# Side-chain swaps in a minibinder against a Lamiales S-protein homolog

A lone aspartate sits in a loop of this binding site, the only acidic residue on a surface rich in leucines and valines and dotted with lysines. The target is an S-protein homolog from Lamiales, possibly a single domain of the full protein.

Target sequence: MNSLLKITVLSLVLTMSEALYPKSHVTIADTINGNPITAHCYSVDDDLGTHQLFFQQQFSWTFRYKLIGETRFYCDINTQFGQGKFRVYDNDKLVNQCGLNCVWQVQPNGPCLQLKQGGQSCEPWQ

Starting binder, a 67-residue minibinder: DSETEELKKLVKALIKIAESMQRKIRKRKKKKANNEEVVEMAEEALAELQSVKEKLKAILEILDEEQ

Computed backbone of the complex, before any changes:
């Protein structure tokens, strides 16, 4: 009896975790037909490393969005056309623009966020 | 016994934690009422936490009957 109850309580704790931290996705896609780009992506808690992307390659990751608290990711992007440090996800402004699946297309003019309502929002190089 | 009392304490604490989380989520839902994505996620989380609380309360009743 108590062993079954303990297993059930553990299962409920895991369910609580899933409810508070829904899965989210961010993608950095190289759409520049030219020299490879680099993207170094990170948050305060995680360093996702530096990735070299050739034309039409992409780097993506999955993380748990914090329903309570703060979630932010940044990428340092370097290309033959420019560079910059970009906030590529947050759980306030950006989640409203792209939802739980945020796709950035890196173009000669800058990284461009695919909007959930359609179209793009591009950031200038820095 | 001591294991049963420890499990009761854990279950009671989890119910209180779930209630605290529901209050925080309701506050965020109200503050971000115009953010459709946040509202939808908040509503889903509130419903899941309510279901978890009801199951925890049922477990607590079982543990009380074993005394």
């Amino acid at each position: 009896m108590n062993s079954l109850l303990k297993i059930t309580v553990l299962s409920l704790v895991l369910t609580m975790s899933e409810a508070l931290y829904p899965k989210s996705h961010v993608t950095i896609a190289d759409t520049i037909n030219g020299n490879p780009i680099t993207a170094h992506c990170y948050s305060v808690d995680d360093d996702l490393g530096t990735h070299q992307l050739f034309f039409q390659q992409q780097f993506s990751w999955t993380f748990r969005y914090k329903l309570i608290g703060e979630t932010r990711f940044y990428c340092d992007i370097n290309t033959q056309f420019g560079q910059g440090k970009f906030r590529v996800y947050d759980n306030d402004k950006l989640v409203n623009q792209c939802g739980l699946n945020c796709v950035w297309q890196v173009q000669p003019n800058g990284p461009c966020l695919q909007l959930k309502q359609g179209g793009q929002s591009c950031e200038p190089w820095q | 016994d001591s294991e049963t009392e420890e499990l009761k304490k854990l279950v009671k604490a989890l119910i209180k934690i779930a209630e605290s989380m529901q209050r925080k989520i309701r506050k965020r839902k109200k503050k971000k009422a115009n953010n459709e994505e946040v509202v939808e996620m908040a509503e889903e989380a509130l419903a899941e936490l309510q279901s978890v609380k009801e199951k925890l309360k049922a477990i607590l009743e079982i543990l009380d009957e074993e005394q």

Nothing was tested at the bench, so every structure and every effect on binding described here is a model's prediction.

The binder's two helices lay along the target's N-terminal helix, from Asn2 to Leu20. Near the loop joining them, the binder reached a second patch around target Tyr65, Leu67 and that aspartate, Asp92. Each trial made a swap in the working design, meaning the best design up to that point, and was compared with it.

## 1. K32R

K32R was evaluated for its effect on binding, and the predicted call was neutral. Binder Lys32, late in the first helix, had rested against target Asp92 and formed a salt bridge with it. Arginine did both as well, and binder Ile17 picked up a contact with target Met16. Lysine and arginine each carry a positive charge on a long, flexible stalk, which probably made them interchangeable here. The working design kept lysine.

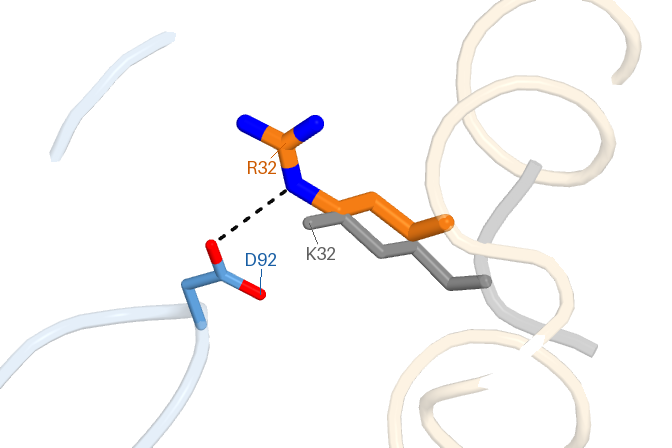
K32R beside target Asp92, with the old side chain in gray, the new one in orange and target residues in blue. Here and below, any dashes link polar atoms that lie close in one sampled model; some don't hold up in repeat predictions, and the text doesn't count them.

## 2. K32E

On a quick pass through the model, K32E seemed to hurt binding. The variant could not be placed reliably on the target, so its contacts were unknown. Glutamate reversed the charge of a residue that had paired with target Asp92, and a reasonable inference is that attraction gave way to repulsion. The swap was dropped.

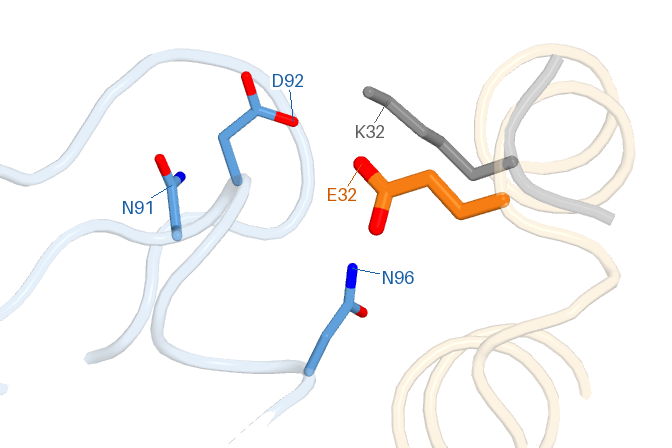
K32E with target Asn91, Asp92 and Asn96.

## 3. E66D

E66D pushed predicted binding essentially nowhere. Binder Glu66, at the end of the second helix, had only grazed target Met1 and Asn2, and the shorter aspartate made no lasting contact. The Ile17 contact with target Met16 appeared again. A residue on the fringe of an interface often has little to lose from being shortened. Glutamate stayed.

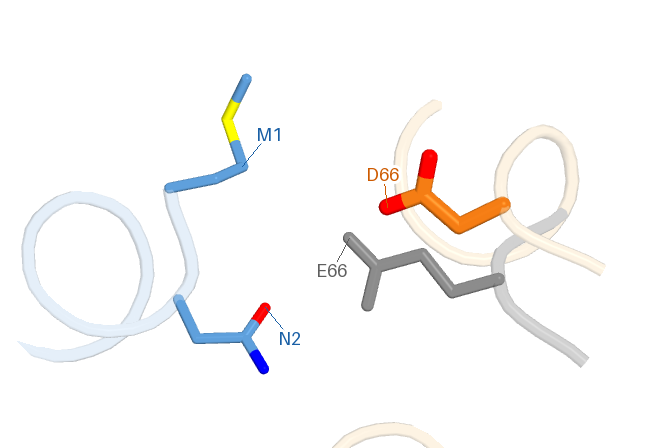
E66D near target Met1 and Asn2.

## 4. M41I

With M41I present, the binder's hold on the target was predicted to tighten. Binder Met41, early in the second helix, had lain against target Tyr65, Val95 and Leu100. Isoleucine kept Tyr65 and Leu100 but traded Val95 for Leu67, and binder Arg28 also settled against Leu67. In exchange, binder Ile25 lost touch with target Leu20 and Ile68, and binder Ala45 eased away from target Ala19.

Isoleucine is hydrophobic like methionine, but branched and less flexible. It may have fitted this greasy patch more snugly while giving up less freedom of movement. M41I entered the working design.

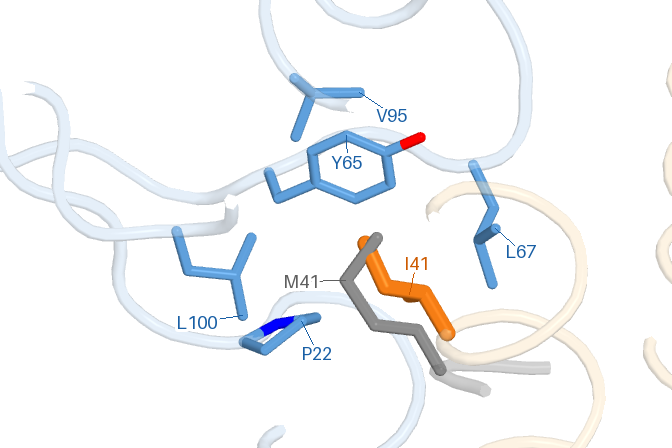
M41I among target Pro22, Tyr65, Leu67, Val95 and Leu100.

## 5. L7W

Computed binding strength for the L7W variant was about level with the working design. Binder Leu7, near the start of the first helix, had leaned on target Lys6, and the broad tryptophan ring reached Met1 and Val9 too. Binder Ile17 and Met21 gained contact with target Met16, and Ile25 with target Leu20. However, binder Ile59 and Leu63 came off target Leu5, and Arg28 no longer packed against target Leu67. The gains and losses may simply have cancelled, and leucine was retained.

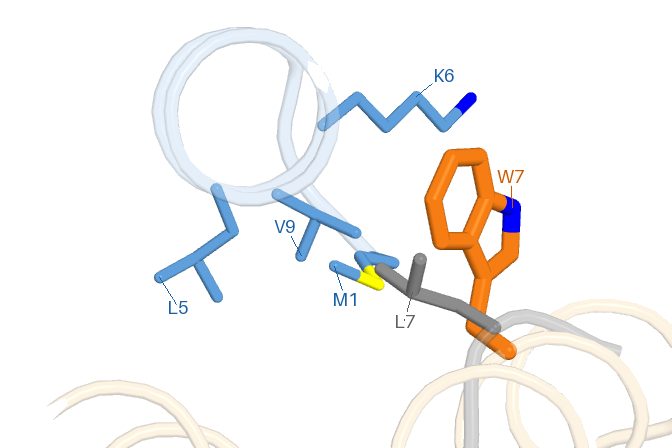
L7W with target Met1, Leu5, Lys6 and Val9.

## 6. N35Y

When N35Y was evaluated, the predicted effect on binding was favorable. Binder Asn35, in the loop between the helices, had hydrogen-bonded to target Asp92, including its backbone, and touched Asn96. Tyrosine gave up those hydrogen bonds and lay across Asp92, Lys93 and Asn96 instead. Nearby, binder Arg28 gained a hydrogen bond to target Tyr65 and a salt bridge with Asp92, while binder Glu37 came to rest on target Lys116.

An aromatic ring can cover the carbon portions of polar side chains. That broader cover, together with the better-connected Arg28, plausibly outweighed the lost bonds. N35Y joined M41I in the working design.

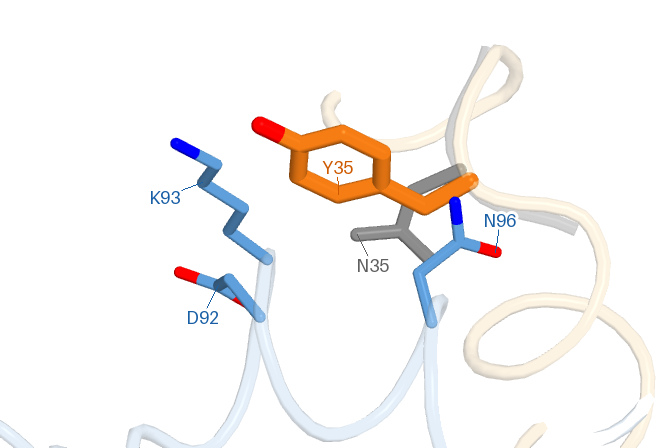
N35Y against target Asp92, Lys93 and Asn96.

## 7. L10E

A first look at the prediction suggested that L10E hurt binding. Binder Leu10, in the first helix, had only brushed target Val9. Glutamate found no stable partner, although binder Leu7 gained a contact with target Leu5. These small changes did not explain the decline. Possibly a charge was unwelcome beside the target's hydrophobic helix, or the leucine had helped the binder's own helices pack. Leucine stayed.

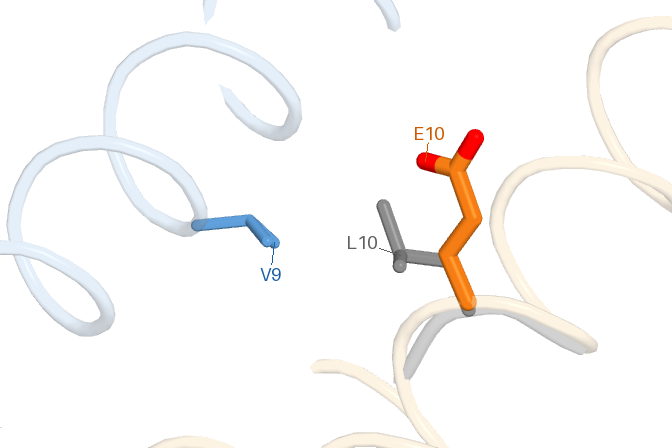
L10E near target Val9.

## 8. E48Y

E48Y drove predicted binding sharply downward. Binder Glu48, midway along the second helix, had rested on target Thr15 and Ala19. Tyrosine kept both, added Met16 and hydrogen-bonded to Thr15. Its neighbors fared less well: binder Leu49 shifted from target Met16 to Leu20, and binder Val52 lost Thr15.

The ring may have crowded the seam between binder and target helices, though the contacts alone did not account for so large a drop. A swapped residue can touch more of the target while the design as a whole gets worse. Glu48 was kept.

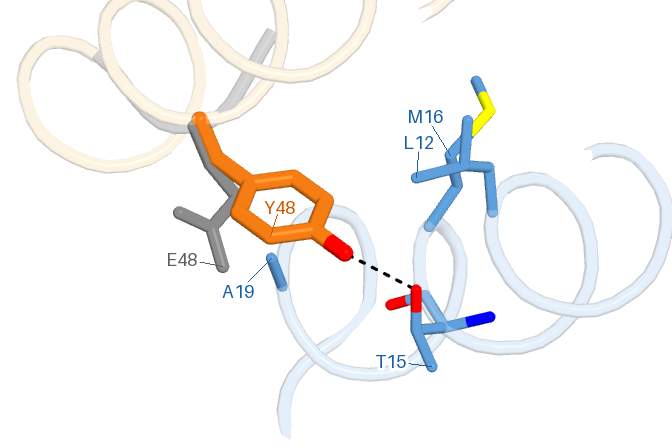
E48Y with target Leu12, Thr15, Met16 and Ala19.

## 9. E66Y

With E66Y in place, the binder's grip was expected to stay about the same. Where Glu66 had scarcely reached target Met1, tyrosine packed against it, while binder Glu48 lost contact with target Thr15. Chain ends tend to be mobile, so covering the target's first residue was probably worth little. Neither a shorter acid nor an aromatic ring had mattered here, and the working design was unchanged.

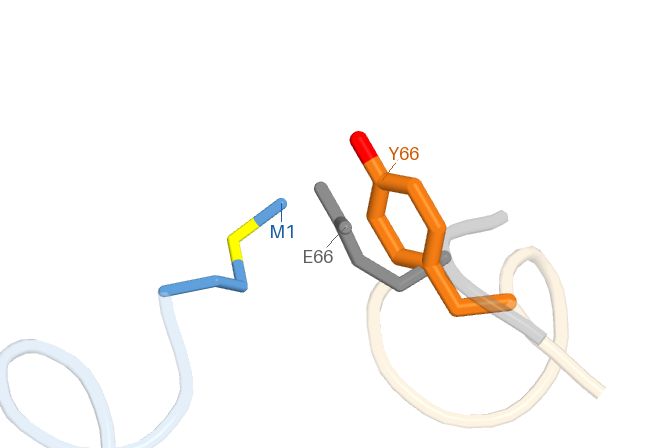
E66Y beside target Met1.

## 10. A45Y

Modelled binding strength for the A45Y variant was far lower than for the working design. Binder Ala45, in the second helix, had sat just at the edge of contact with target Ala19 and Leu67. Tyrosine pressed against Ala19, Leu20, Pro22 and Leu67 and hydrogen-bonded to the backbone of Leu20 and Tyr21. Binder Leu10 gained contact with target Val9, but Arg28 lost its hydrogen bond to target Tyr65.

The new contacts looked attractive, yet the rigid ring may have been too large for the space and disturbed the adjoining patch. The swap was not kept.

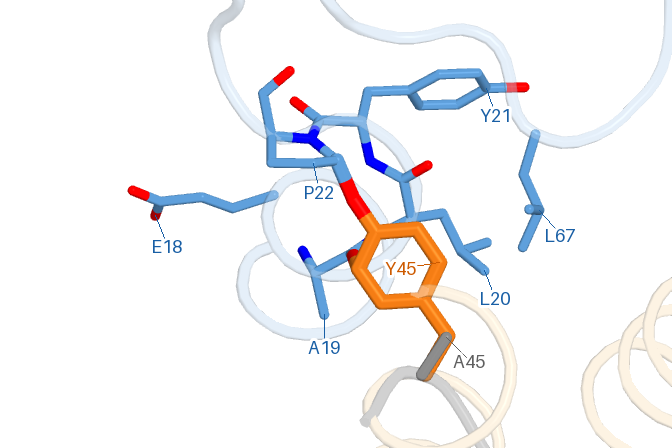
A45Y among target Ala19, Leu20, Tyr21, Pro22 and Leu67.

## 11. L49E

L49E was assessed next, and the computed verdict on binding was strongly unfavorable. Binder Leu49, in the middle of the second helix, had packed against target Met16. With glutamate there, the model found no dependable arrangement of the complex. Burying a carboxylate against a hydrophobic side chain strips it of water without supplying a partner, which was the likely problem. Leu49 remained.

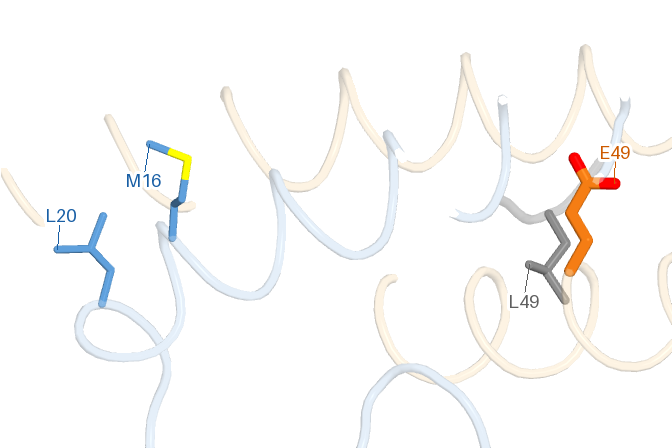
L49E with target Met16 and Leu20.

## 12. Y35P

At a glance, Y35P seemed to hurt predicted binding badly. Binder Tyr35 had covered target Asp92, Lys93 and Asn96, whereas the proline variant gave no trustworthy binding geometry. Proline offers neither tyrosine's broad face nor asparagine's hydrogen-bonding side chain. It also restricts the backbone and could have reshaped the binder's loop. Tyrosine was retained.

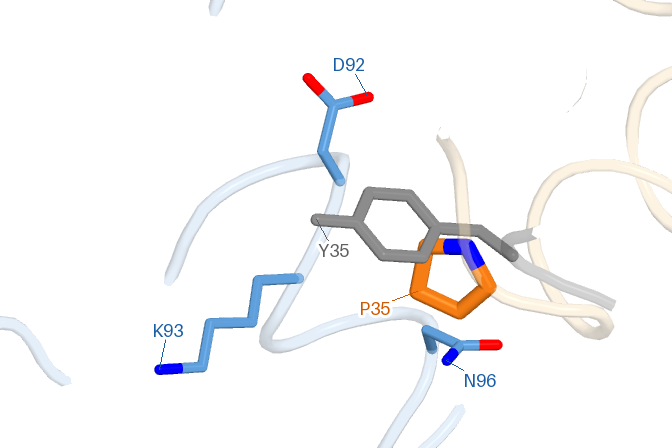
Y35P laid onto the earlier design's pose, with target Asp92, Lys93 and Asn96.

## 13. R28F

R28F sent computed binding steeply downward. Binder Arg28, in the first helix, had been a hub: it hydrogen-bonded to target Tyr65 and to the backbone of Leu67 and Asn91, leaned on Leu67, and formed a salt bridge with Asp92. The phenylalanine variant could not be positioned with confidence. Its ring has no charge and no hydrogen-bond donor, so it presumably could not sustain that network. Arg28 stayed.

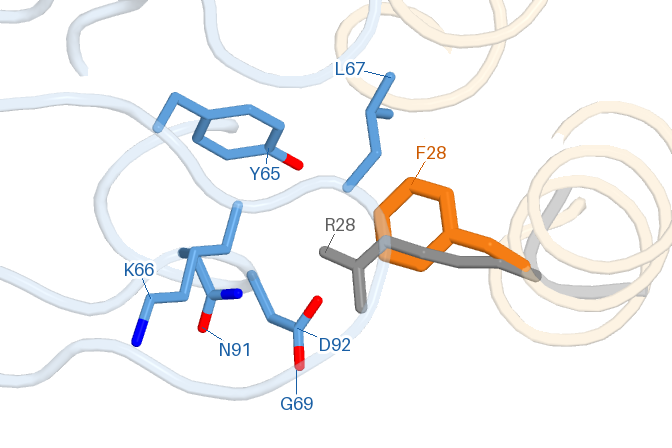
R28F laid onto the earlier design's pose, with target Tyr65, Leu67, Asn91 and Asp92.

## 14. K32H

With K32H present, the binder's hold was predicted to loosen. Histidine still touched target Asp92 but lacked the salt bridge of Lys32. Elsewhere, binder Glu40 paired with target Lys116, and Ile17 and Met21 met target Met16, while binder Ile41 lost target Leu67 and Glu48 lost target Ala19. Histidine is shorter than lysine and mostly uncharged at neutral pH, which probably made it a poorer partner for the aspartate. Lysine was kept.

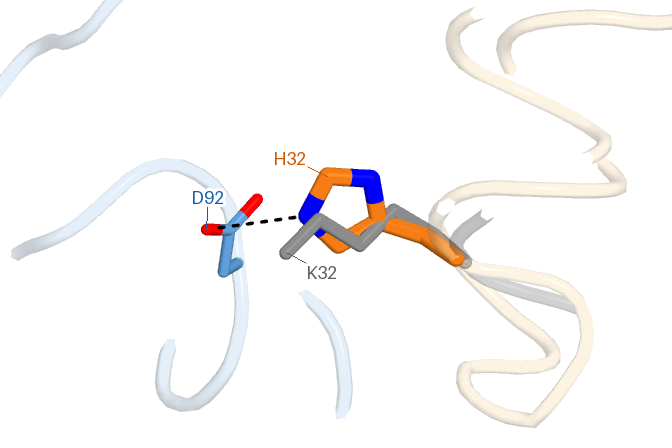
K32H beside target Asp92.

## 15. A45Q

Predicted binding strength for the A45Q variant was higher than for the working design. Alanine had hardly reached the target, whereas glutamine hydrogen-bonded to the backbone of target Ala19 and Leu20. Binder Leu49 added a contact with Leu20. The costs were Arg28's hydrogen bond to the target Leu67 backbone, Ile41's contact with Leu67 and Glu37's with target Val95.

Backbone carbonyls at the end of a helix often lack partners, and glutamine's amide can donate hydrogen bonds to them. Tyrosine had also reached the backbone here, so glutamine's advantage may have lain in doing so with a slim, flexible side chain. A45Q was carried forward.

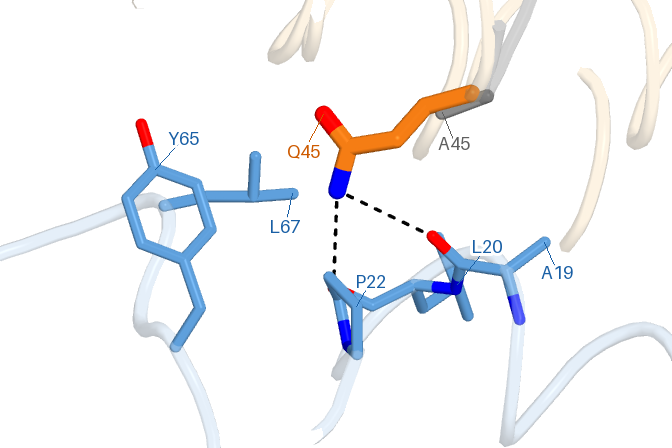
A45Q with target Ala19, Leu20, Pro22, Tyr65 and Leu67.

## 16. K32L

K32L was evaluated, and the modelled effect on binding was strongly unfavorable. Leucine preserved Lys32's packing against target Asp92 but not the salt bridge. Binder Arg28 also lost its hydrogen bond to target Tyr65, while regaining the one to the Leu67 backbone. Glutamate, histidine and leucine had all fallen short here while arginine held level, suggesting that the position needed a positive charge. Lysine stayed.

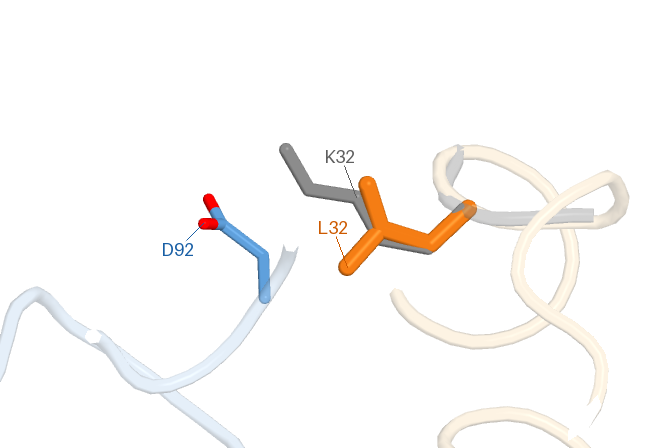
K32L beside target Asp92.

## 17. Q45D

A quick pass on Q45D predicted severe harm to binding. Binder Gln45 had hydrogen-bonded to the backbone of target Ala19 and Leu20, and the aspartate variant yielded no reliable complex. Aspartate is shorter, cannot donate hydrogen bonds when charged, and would be repelled by carbonyl oxygens. That could explain why it did so poorly where even alanine had been tolerated. Glutamine was retained.

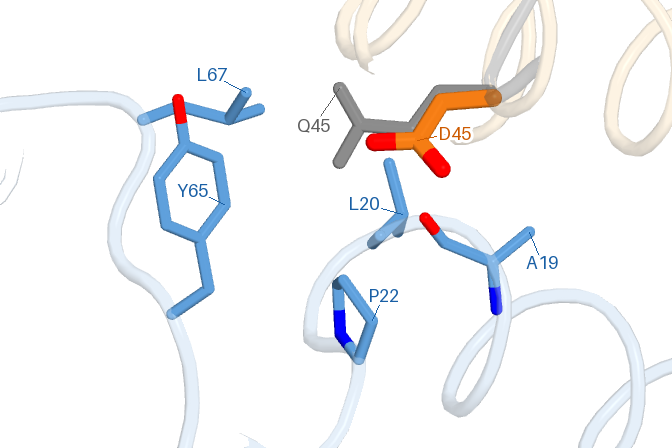
Q45D laid onto the earlier design's pose, with target Ala19, Leu20, Pro22, Tyr65 and Leu67.

## The resulting design

The best design overall was M41I+N35Y+A45Q. It was predicted to bind far better than the starting design, with a confidently modelled interface.

Final sequence: DSETEELKKLVKALIKIAESMQRKIRKRKKKKANYEEVVEIAEEQLAELQSVKEKLKAILEILDEEQ

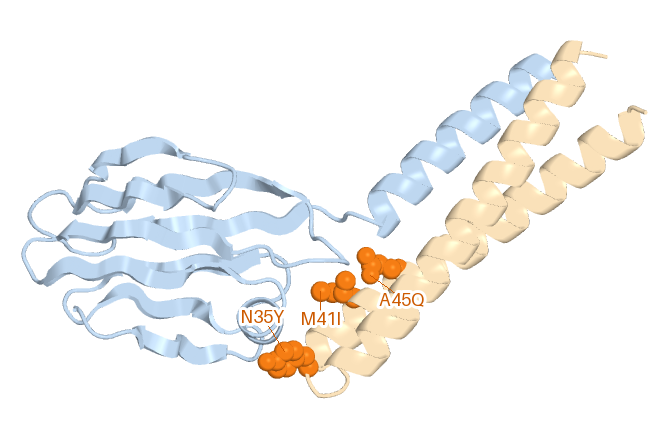
The whole final complex, with the target in pale blue, the binder in pale orange and the side chains changed from the start as orange spheres.

## What this target wants from a binder

Around target Asp92, the predictions favored long, positive side chains: arginine at binder position 28, where it also hydrogen-bonded to target Tyr65 and Asn91, and lysine or arginine at 32. They also favored tyrosine at 35 to cover target Asp92, Lys93 and Asn96, isoleucine at 41 against target Tyr65 and Leu100, and glutamine at 45 to reach the backbone of target Ala19 and Leu20.

Along the target's N-terminal helix, the modelled interface was largely hydrophobic, with binder Leu49 against target Met16 and Leu20. Binder Leu14, Met21, Val52, Leu56, Ile59, Ile62 and Leu63 also lined this helix, though none was varied. Positions 7 and 66 tolerated the swaps tried without a predicted gain.

The predictions argued against acids at binder positions 10, 32, 45 and 49, tyrosine at 45 or 48, proline at 35, and loss of the positive charge at 28 or 32. Overall, they favored side chains matched in size and chemistry to their patch of the target over those that merely touched more of it.